# Editing a minibinder against a GreA/GreB domain protein

The target was a transcription elongation factor GreA/GreB C-terminal domain-containing protein from Oceanospirillales.

Target sequence: MNKHALKDALLAALDAEINAALSSASTAHATASDANNKPENKYDTLALEAAYLAHGQSERILELQQRRIQLARWPIPVIEQDDVIRLGACITLIADDDTERTVFIAPVGGHQIESHGIKILVVSPDTPLAKVLIGKSLDDEAALTLSGRKQNWQITDIN

Starting binder, 63 residues: SDEEEILAYLFKKYPNNPEGNRAFVKDLKARGYSKEEIKEFLMMRGLTEKDAERYVREVFSLQ

Structure prediction before any mutation:
């Protein structure tokens, strides 16, 4: 597994998300500015709604930028097959229906990326999925239950 | 159960990216799932609670 390629793909996904948020913020800001210079009542609600959207996107942009910095500076650890799962591990899971899933635990997640025809779900340590995996070993089972709905996996590879 | 089959289908149908996550929320909303349920389904898909809340808020505010 080429984890540096995974990190680069994740950085590209973050950049795409930041650019989308910047575009949305630019549109909301232009709408808010235009509405503020128009006659009252009709545009007061539009200006207020546009200002709320612009503020929300600015917070999101700052958060995404912080995630990008954190990820870019993160040195990828070497993980061995006999290690317990921790930050930096790439894990193969087999579900009850024999489907395979590959998970990469990185400081920033919530994205699926593809490497050599394999779809890899990237999750951060504070997600429910990562929490049930961290500390587990090869051949262990992991289960995730949310709102009474359960998913079960066996850990078949750690690298 | 029929619900488990529907959820398994929906989990596979939508990609784990921002557009896919929004489409996932929209579909579940149309099926009558609550904000809390949809948030938890997003968390089962690998999102943090914060990001799941953001997707739910975005889609429900577009009504």
């Amino acid at each position: 597994m080429n984890k540096h390629a995974l990190k680069d793909a994740l950085l590209a996904a973050l950049d795409a998300e930041i650019n989308a948020a910047l575009s949305s913020a630019s549109t909301a800001h232009a709408t808010a500015s235009d509405a503020n210079n128009k006659p009252e009542n009709k545009y007061d609600t539009l200006a207020l709604e546009a200002a709320y959207l612009a503020h929300g996107q600015s917070e999101r942009i700052l958060e995404l930028q912080q995630r990008r910095i954190q990820l870019a500076r993160w040195p990828i650890p070497v993980i061995e097959q006999d290690d317990v799962i921790r930050l930096g591990a790439c894990i193969t899971l087999i579900a009850d229906d024999d489907t395979e899933r590959t998970v990469f635990i990185a400081p920033v997640g919530g994205h699926q990326i593809e490497s050599h025809g394999i779809k890899i779900l990237v999750v951060s340590p504070d997600t429910p999925l990562a929490k049930v995996l961290i500390g587990k070993s090869l051949d262990d089972e992991a289960a995730l239950t949310l709102s009474g709905r359960k998913q079960n996996w066996q850990i078949t590879d750690i690298n | 159960s029929d619900e488990e089959e529907i959820l398994a289908y929906l989990f596979k149908k939508y990609p784990n990216n921002p557009e896919g996550n929004r489409a996932f929320v929209k579909d579940l909303k149309a099926r009558g799932y609550s904000k809390e349920e949809i948030k938890e389904f997003l968390m089962m898909r690998g999102l943090t609670e914060k990001d799941a809340e953001r997707y739910v808020r975005e889609v429900f505010s577009l009504q």

All structures and binding outcomes here are predictions from modelling, not measurements.

## Design 1: P18H/K50G

When P18H/K50G was introduced into the starting binder, the first incumbent, predicted binding was greatly weakened. H18 kept the proline's contact with target E17 and added hydrogen bonds to E17 and R60. Glycine at 50, however, gave up a salt bridge to target E63, and binder L47 and R54 lost their contacts with target G110 and R60, respectively. Glycine also tends to loosen helices, so K50G is a plausible cause, though neither edit was tested alone.

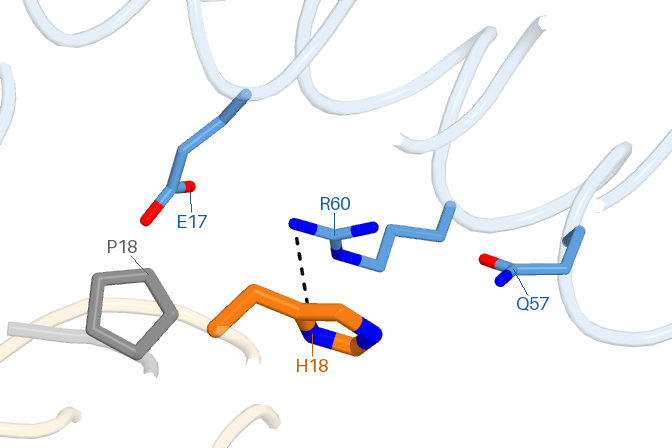
P18H near target E17, Q57 and R60, with the old side chain in gray, the new one in orange and target residues in blue. Here and below, any dashes link polar atoms that lie close in one sampled model; the text goes by what most predictions agree on, which may be fewer bonds.

## Design 2: N16D/M43E/M44F

Relative to the incumbent, N16D/M43E/M44F was predicted to bind far worse. D16 lost the backbone hydrogen bond to target Q112 and the contact with L121. E43 still lay against target P128, but put a charge beside a nonpolar ring. F44 reached target L144 and W153 while letting go of R149. Any of the three could have contributed.

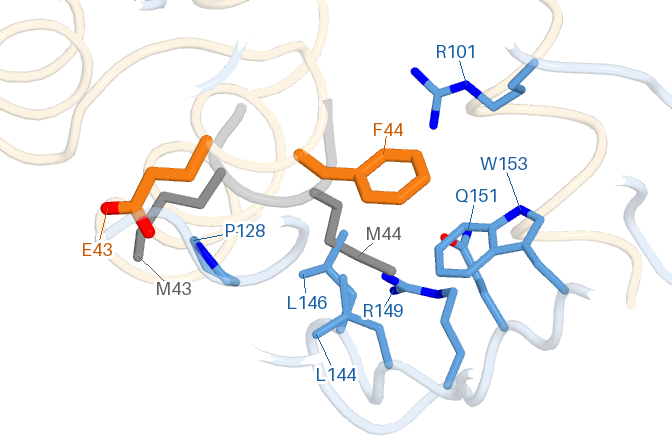
M44F and M43E, with target residues including P128, L144, L146, R149 and W153.

## Design 3: N16D

With N16D alone, the computed verdict was impairment. The aspartate kept the asparagine's backbone hydrogen bond to target Q112 and its contacts with Q112 and L121, and even added a salt bridge to R101. These contacts do not explain the loss. One possibility is that pulling a carboxylate partly out of water cost more than the bridge repaid.

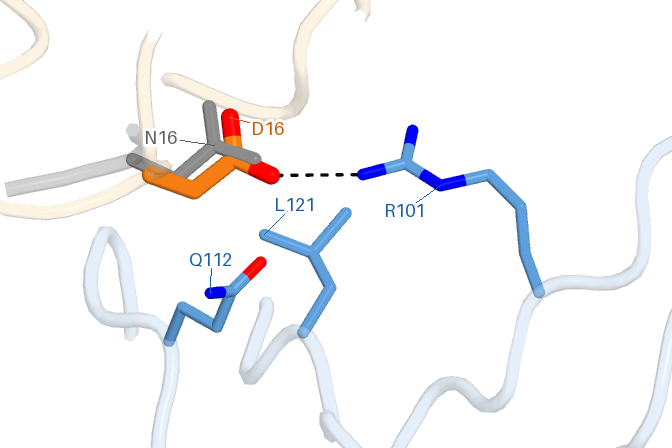
N16D beside target R101, Q112 and L121.

## Design 4: Y55N

Introducing Y55N weakened predicted binding. The tyrosine, in the binder's fourth helix, had only grazed target E17, and the asparagine made no lasting contact. Binder L47 also slipped off target G110. That knock-on change suggests the large ring helped position neighboring parts of the binder.

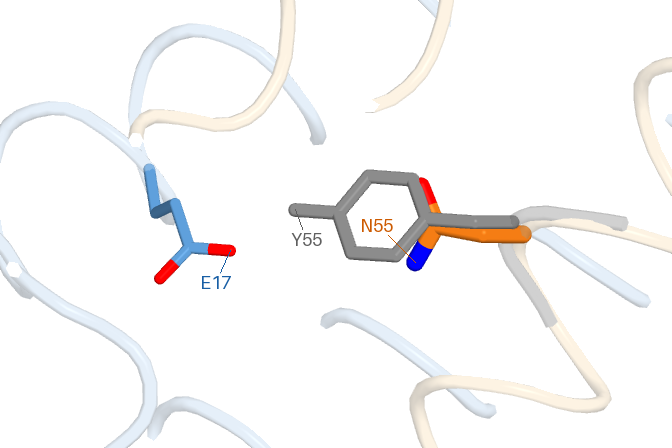
Y55N and target E17.

## Design 5: T48S

Relative to the incumbent, T48S was expected to bind better, and it became the new incumbent. In the binder loop between the third and fourth helices, threonine had brushed target S124, D126 and T127, while serine brushed only the latter two. Dropping a methyl group while keeping the hydroxyl may have eased the fit, but such faint contacts offer no firm explanation.

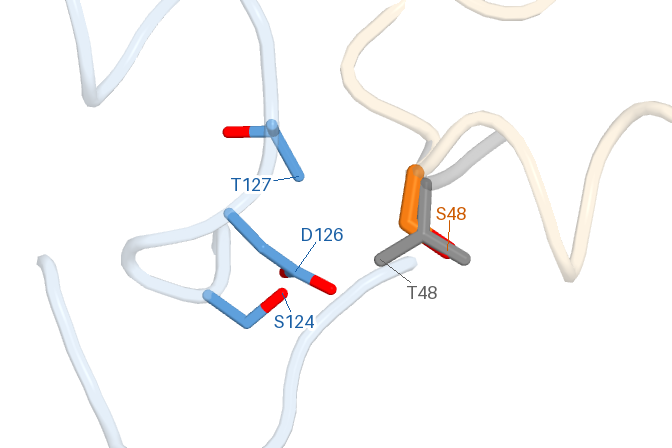
T48S next to target S124, D126 and T127.

## Design 6: E3D/F41L/L47F

For E3D/F41L/L47F, the modelled verdict was a large impairment. D3 preserved the salt bridge to target R149, and F47 rested on target G110 as the leucine had. L41 made only slight contact with R149, where the phenylalanine had sat firmly, and binder N16 lost target L121. These modest shifts did not single out a culprit.

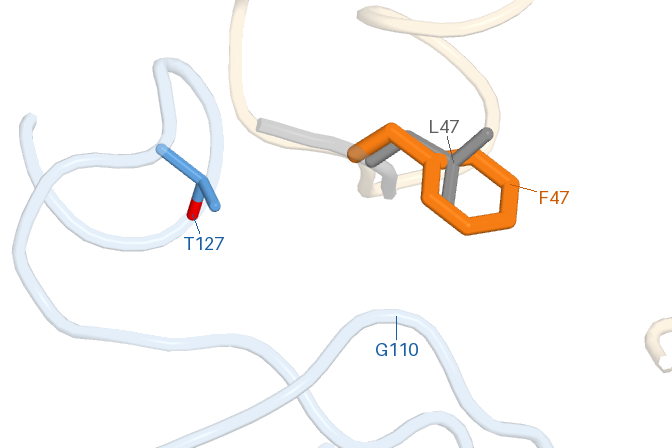
L47F near target G110 and T127.

## Design 7: N16D/E40D/R45Y

When N16D/E40D/R45Y went into the incumbent, predicted binding fell sharply. D16 lost the backbone hydrogen bond to target Q112 and was left at the edge of the interface. D40 hydrogen-bonded to target S147 and lay against L146, while Y45, like the arginine before it, hardly reached the target. At target R149, binder E37 gained a salt bridge and binder L7 lost contact. N16D was the natural suspect, having already been unfavorable alone.

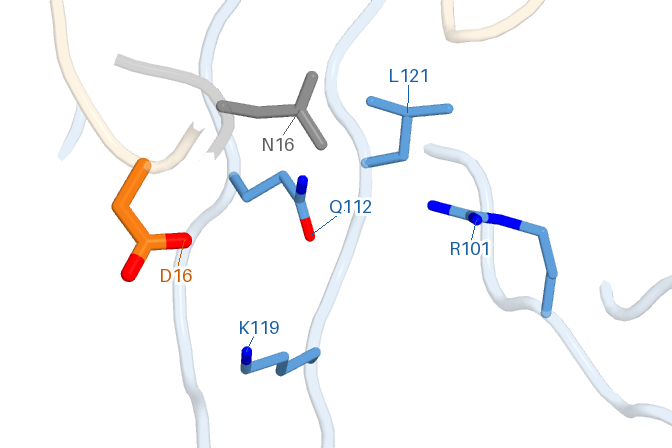
N16D with target R101, Q112, K119 and L121.

## Design 8: M44E/K50D/D51E

Compared with the incumbent, M44E/K50D/D51E was predicted to bind much worse. E44 formed a salt bridge with target R149 and a hydrogen bond with Q151, but abandoned the methionine's nonpolar contact with L146. Reversing the charge at binder position 50 removed the bridge to target E63, while E51 kept the one to R67. The new polar bonds may have been poor compensation for what was given up at 44 and 50.

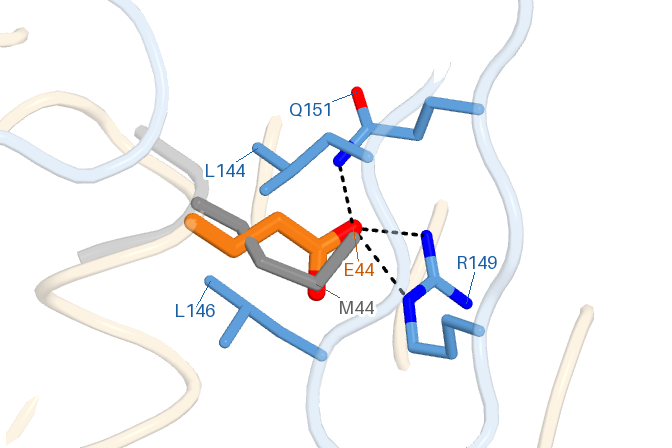
M44E among target L144, L146, R149 and Q151.

## Design 9: N16T/R54H

With N16T/R54H, the predicted verdict was improvement, and the pair joined T48S in the incumbent. T16 kept the backbone hydrogen bond to target Q112 and the contact with L121. Threonine is neutral and favors extended backbones, which may suit pairing with this target strand. H54 sat against target R60 as the arginine had, but with less positive charge. Binder P18 also gained target H111, while binder L47 eased away from G110. This design alone could not divide the credit.

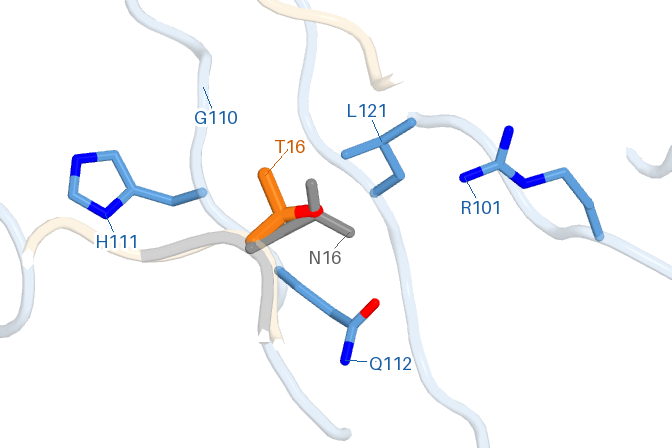
N16T alongside target R101, G110, H111, Q112 and L121.

## Design 10: R45M/L47A/S48P

Adding R45M/L47A/S48P greatly weakened modelled binding. M45 and A47 remained peripheral, but P48 settled against target G109, away from the serine's neighbors S124, D126 and T127. Elsewhere, binder E40 lost its hydrogen bond to target S147 and binder P18 lost H111, while new nonpolar contacts formed with target L144 and L146. A stiff proline and a shortened neighbor may have reshaped the loop and shifted the whole binder.

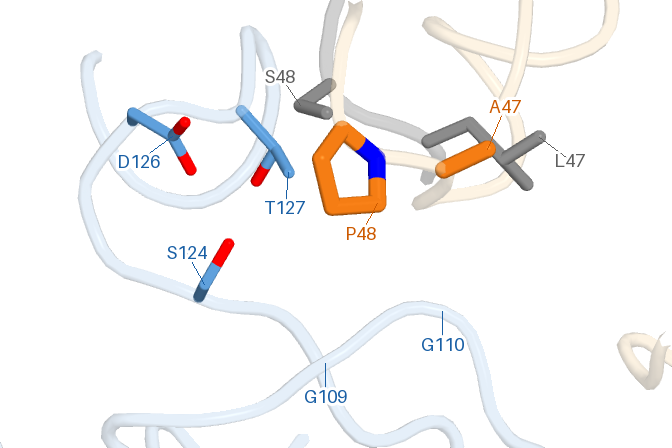
S48P and L47A near target G109, G110, S124, D126 and T127.

## Design 11: D51W

Relative to the incumbent, D51W was expected to bind far worse. The aspartate, in the binder's fourth helix, had been forming salt bridges with target R60 and R67. Tryptophan spread across target R60, E63 and L64 but could replace neither bridge. Binder R22 also ended up close to the similarly charged R60, and binder P18 lost target H111. This arginine-rich patch appeared to value a negative charge over bulk.

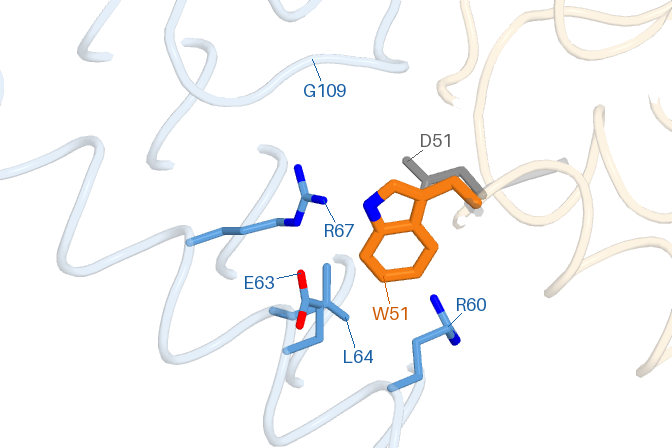
D51W with target R60, E63, L64 and R67.

## Design 12: N21D/D51N

For N21D/D51N, the computed verdict was severe impairment. The binder could not be placed reliably on the target, so its new contacts were unknown. Binder N21 had only skimmed target G110, whereas D51 had paired with target R60 and R67. Asparagine matches aspartate in size but lacks its charge, so the result fits a need for an acid at 51, though N21D may also have mattered.

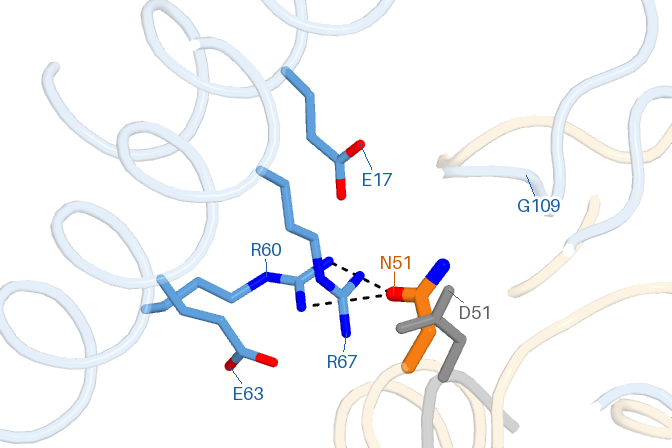
D51N in an uncertain placement, with target residues including R60, E63 and R67.

## Design 13: F11S/E40D/F41L

When F11S/E40D/F41L was introduced, predicted binding improved, and all three edits were carried forward. Binder position 11 had no persistent target contact before or after. The shorter D40 kept the hydrogen bond to target S147 and added contact with L146, while L41 drew back from R149. Target R149 also lost binder L7 but gained a salt bridge from binder E37, and binder M44 reached target K150.

The third helix may have found a better seat on this target segment, though no single edit can be credited. E40D and F41L had each appeared in a much weaker prediction, which shows how little a combined result says about its parts.

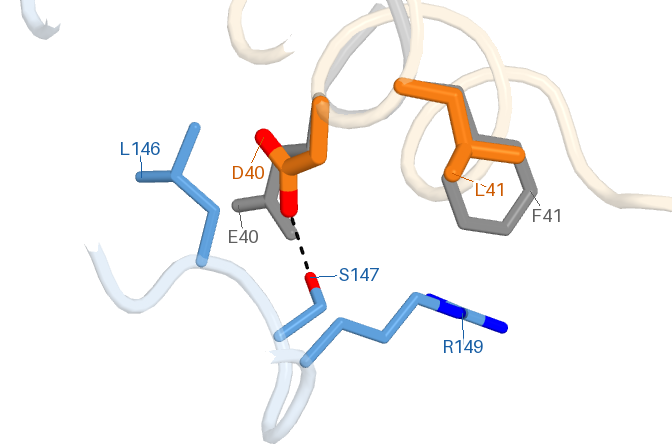
E40D and F41L beside target L146, S147 and R149.

## Design 14: P15T/E58A

Against the incumbent, P15T/E58A was predicted to bind about the same and was not kept. T15 made fuller contact with target Q112 than the proline had, while A58 lost the glutamate's faint contact with target Q57. Either both changes mattered little or they offset each other.

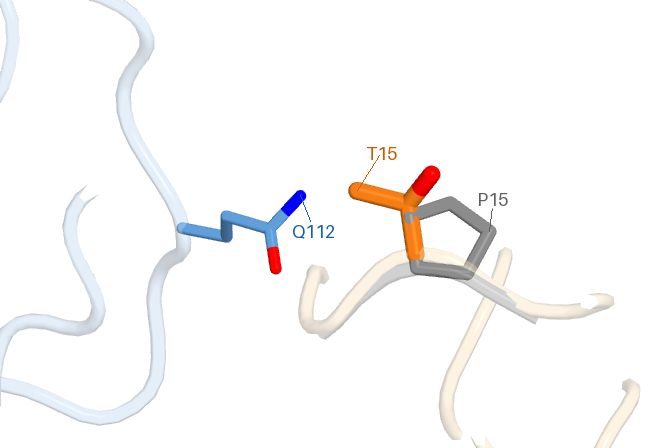
P15T next to target Q112.

## Design 15: T16D/M44W/H54R

With T16D/M44W/H54R, the modelled verdict was impairment. D16 retained the backbone hydrogen bond to target Q112. W44 extended the methionine's footprint to target L144 and T145, but binder E3 and E37 both lost their salt bridges to target R149, perhaps because the bulky ring disturbed that segment. R54 hydrogen-bonded to the backbone of target G56 while bringing positive charge near R60. Aspartate at 16 again accompanied a loss, though it was not isolated here.

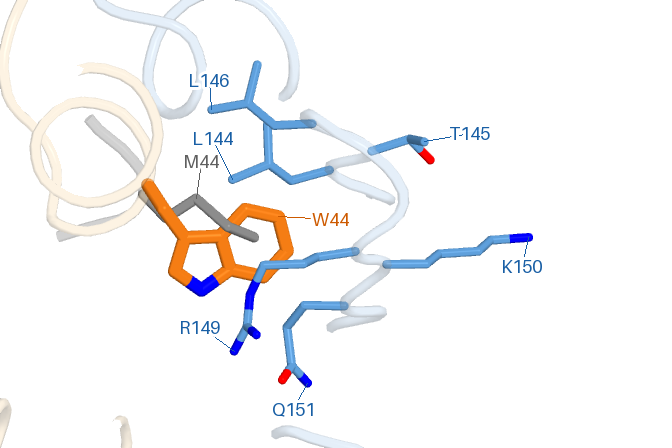
M44W among target L144, T145, L146, R149, K150 and Q151.

## Design 16: N21Y

Introducing N21Y left predicted binding essentially unchanged, so the incumbent stayed. From the binder's second helix, tyrosine lay against target G110 and hydrogen-bonded to its backbone, where asparagine had scarcely reached. Binder Y55 gained a hydrogen bond to target E17, and binder T16 traded side-chain contact with target L121 for Q112. However, binder E37 lost target R149 and binder M44 lost K150, so gains and losses may have cancelled.

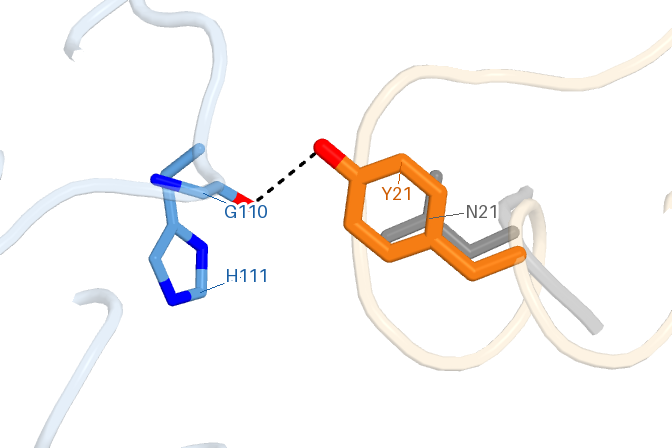
N21Y near target G110 and H111.

## Design 17: H54R

Relative to the incumbent, H54R was expected to bind about equally well, and histidine was retained. Arginine still lay against target R60 and made a salt bridge with E63, an attraction that may have balanced the repulsion from R60. Binder M44 lost target K150. This reversal suggests that N16T drove the gain in design 9, although the background had since changed, and that T16D or M44W drove the loss in design 15.

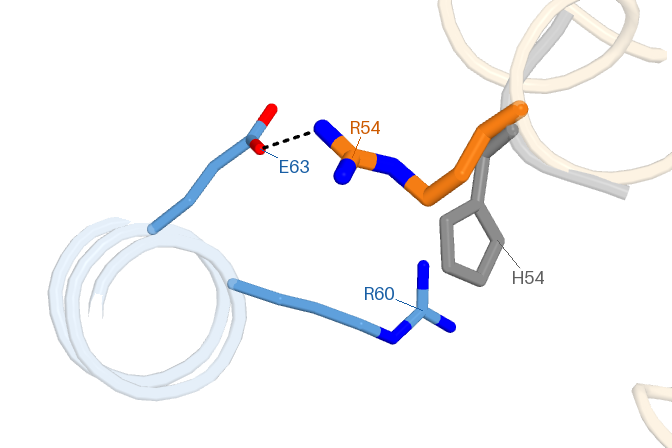
H54R with target R60 and E63.

## Design 18: N21W/S61A

For N21W/S61A, the predicted verdict was no real change, and the pair was not kept. Like the earlier tyrosine, W21 hydrogen-bonded to the backbone of target G110, while A61 only brushed target E49 and L53. Binder H54 gained a hydrogen bond to target R60, but binder T16 again traded L121 for Q112, and binder E37 lost its bridge to target R149. Both aromatics at 21 thus came with a similar exchange of contacts.

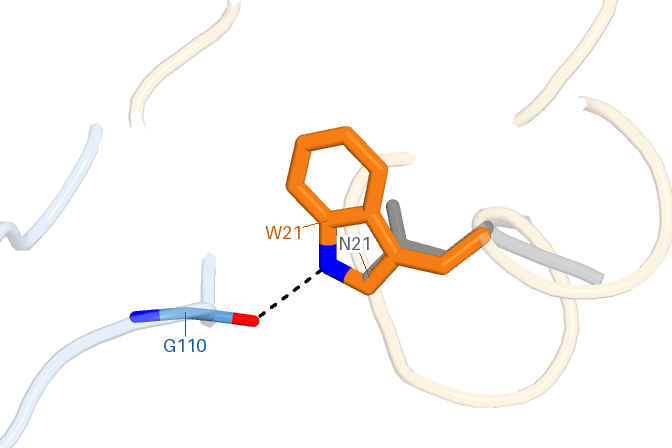
N21W beside target G110.

## The final binder

The best was design 13, carrying F11S/N16T/E40D/F41L/T48S/R54H. It was predicted to bind far better than the starting binder, with a confidently modelled interface.

Final sequence: SDEEEILAYLSKKYPTNPEGNRAFVKDLKARGYSKEEIKDLLMMRGLSEKDAEHYVREVFSLQ

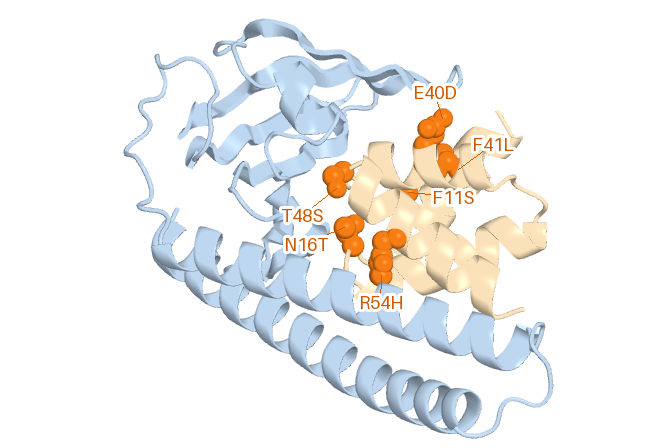
The final complex, with the target in pale blue, the binder in pale orange and side chains that differ from the start as orange spheres.

## What this target wants

Along the target strand at Q112, the predictions favor a backbone hydrogen bond from a small, neutral residue at binder position 16, with threonine the best supported. Nearby, binder P18 rests against target E17 and H111.

Around target L146 to Q151, they favor a flexible nonpolar side chain at binder position 44, as every design that replaced this methionine fared worse, though always with other edits. The best design surrounds it with acids: binder E3 and E37 pair with target R149, and D40 hydrogen-bonds to S147. Binder M43 adds a nonpolar contact with target P128.

On the target helix bearing R60, E63 and R67, they favor complementary charges: aspartate at binder position 51 for the arginines and, less certainly, lysine at 50 for E63. Position 54 accepts histidine or arginine. At the margins, serine at binder position 48 and tyrosine at 55 are worth keeping.

The predictions argue against aspartate at 16, removing the charge at 51 and, more tentatively, proline at 48. They also caution against chasing contacts for their own sake, since aromatics at 21 and 44 made new ones without any of those designs improving predicted binding.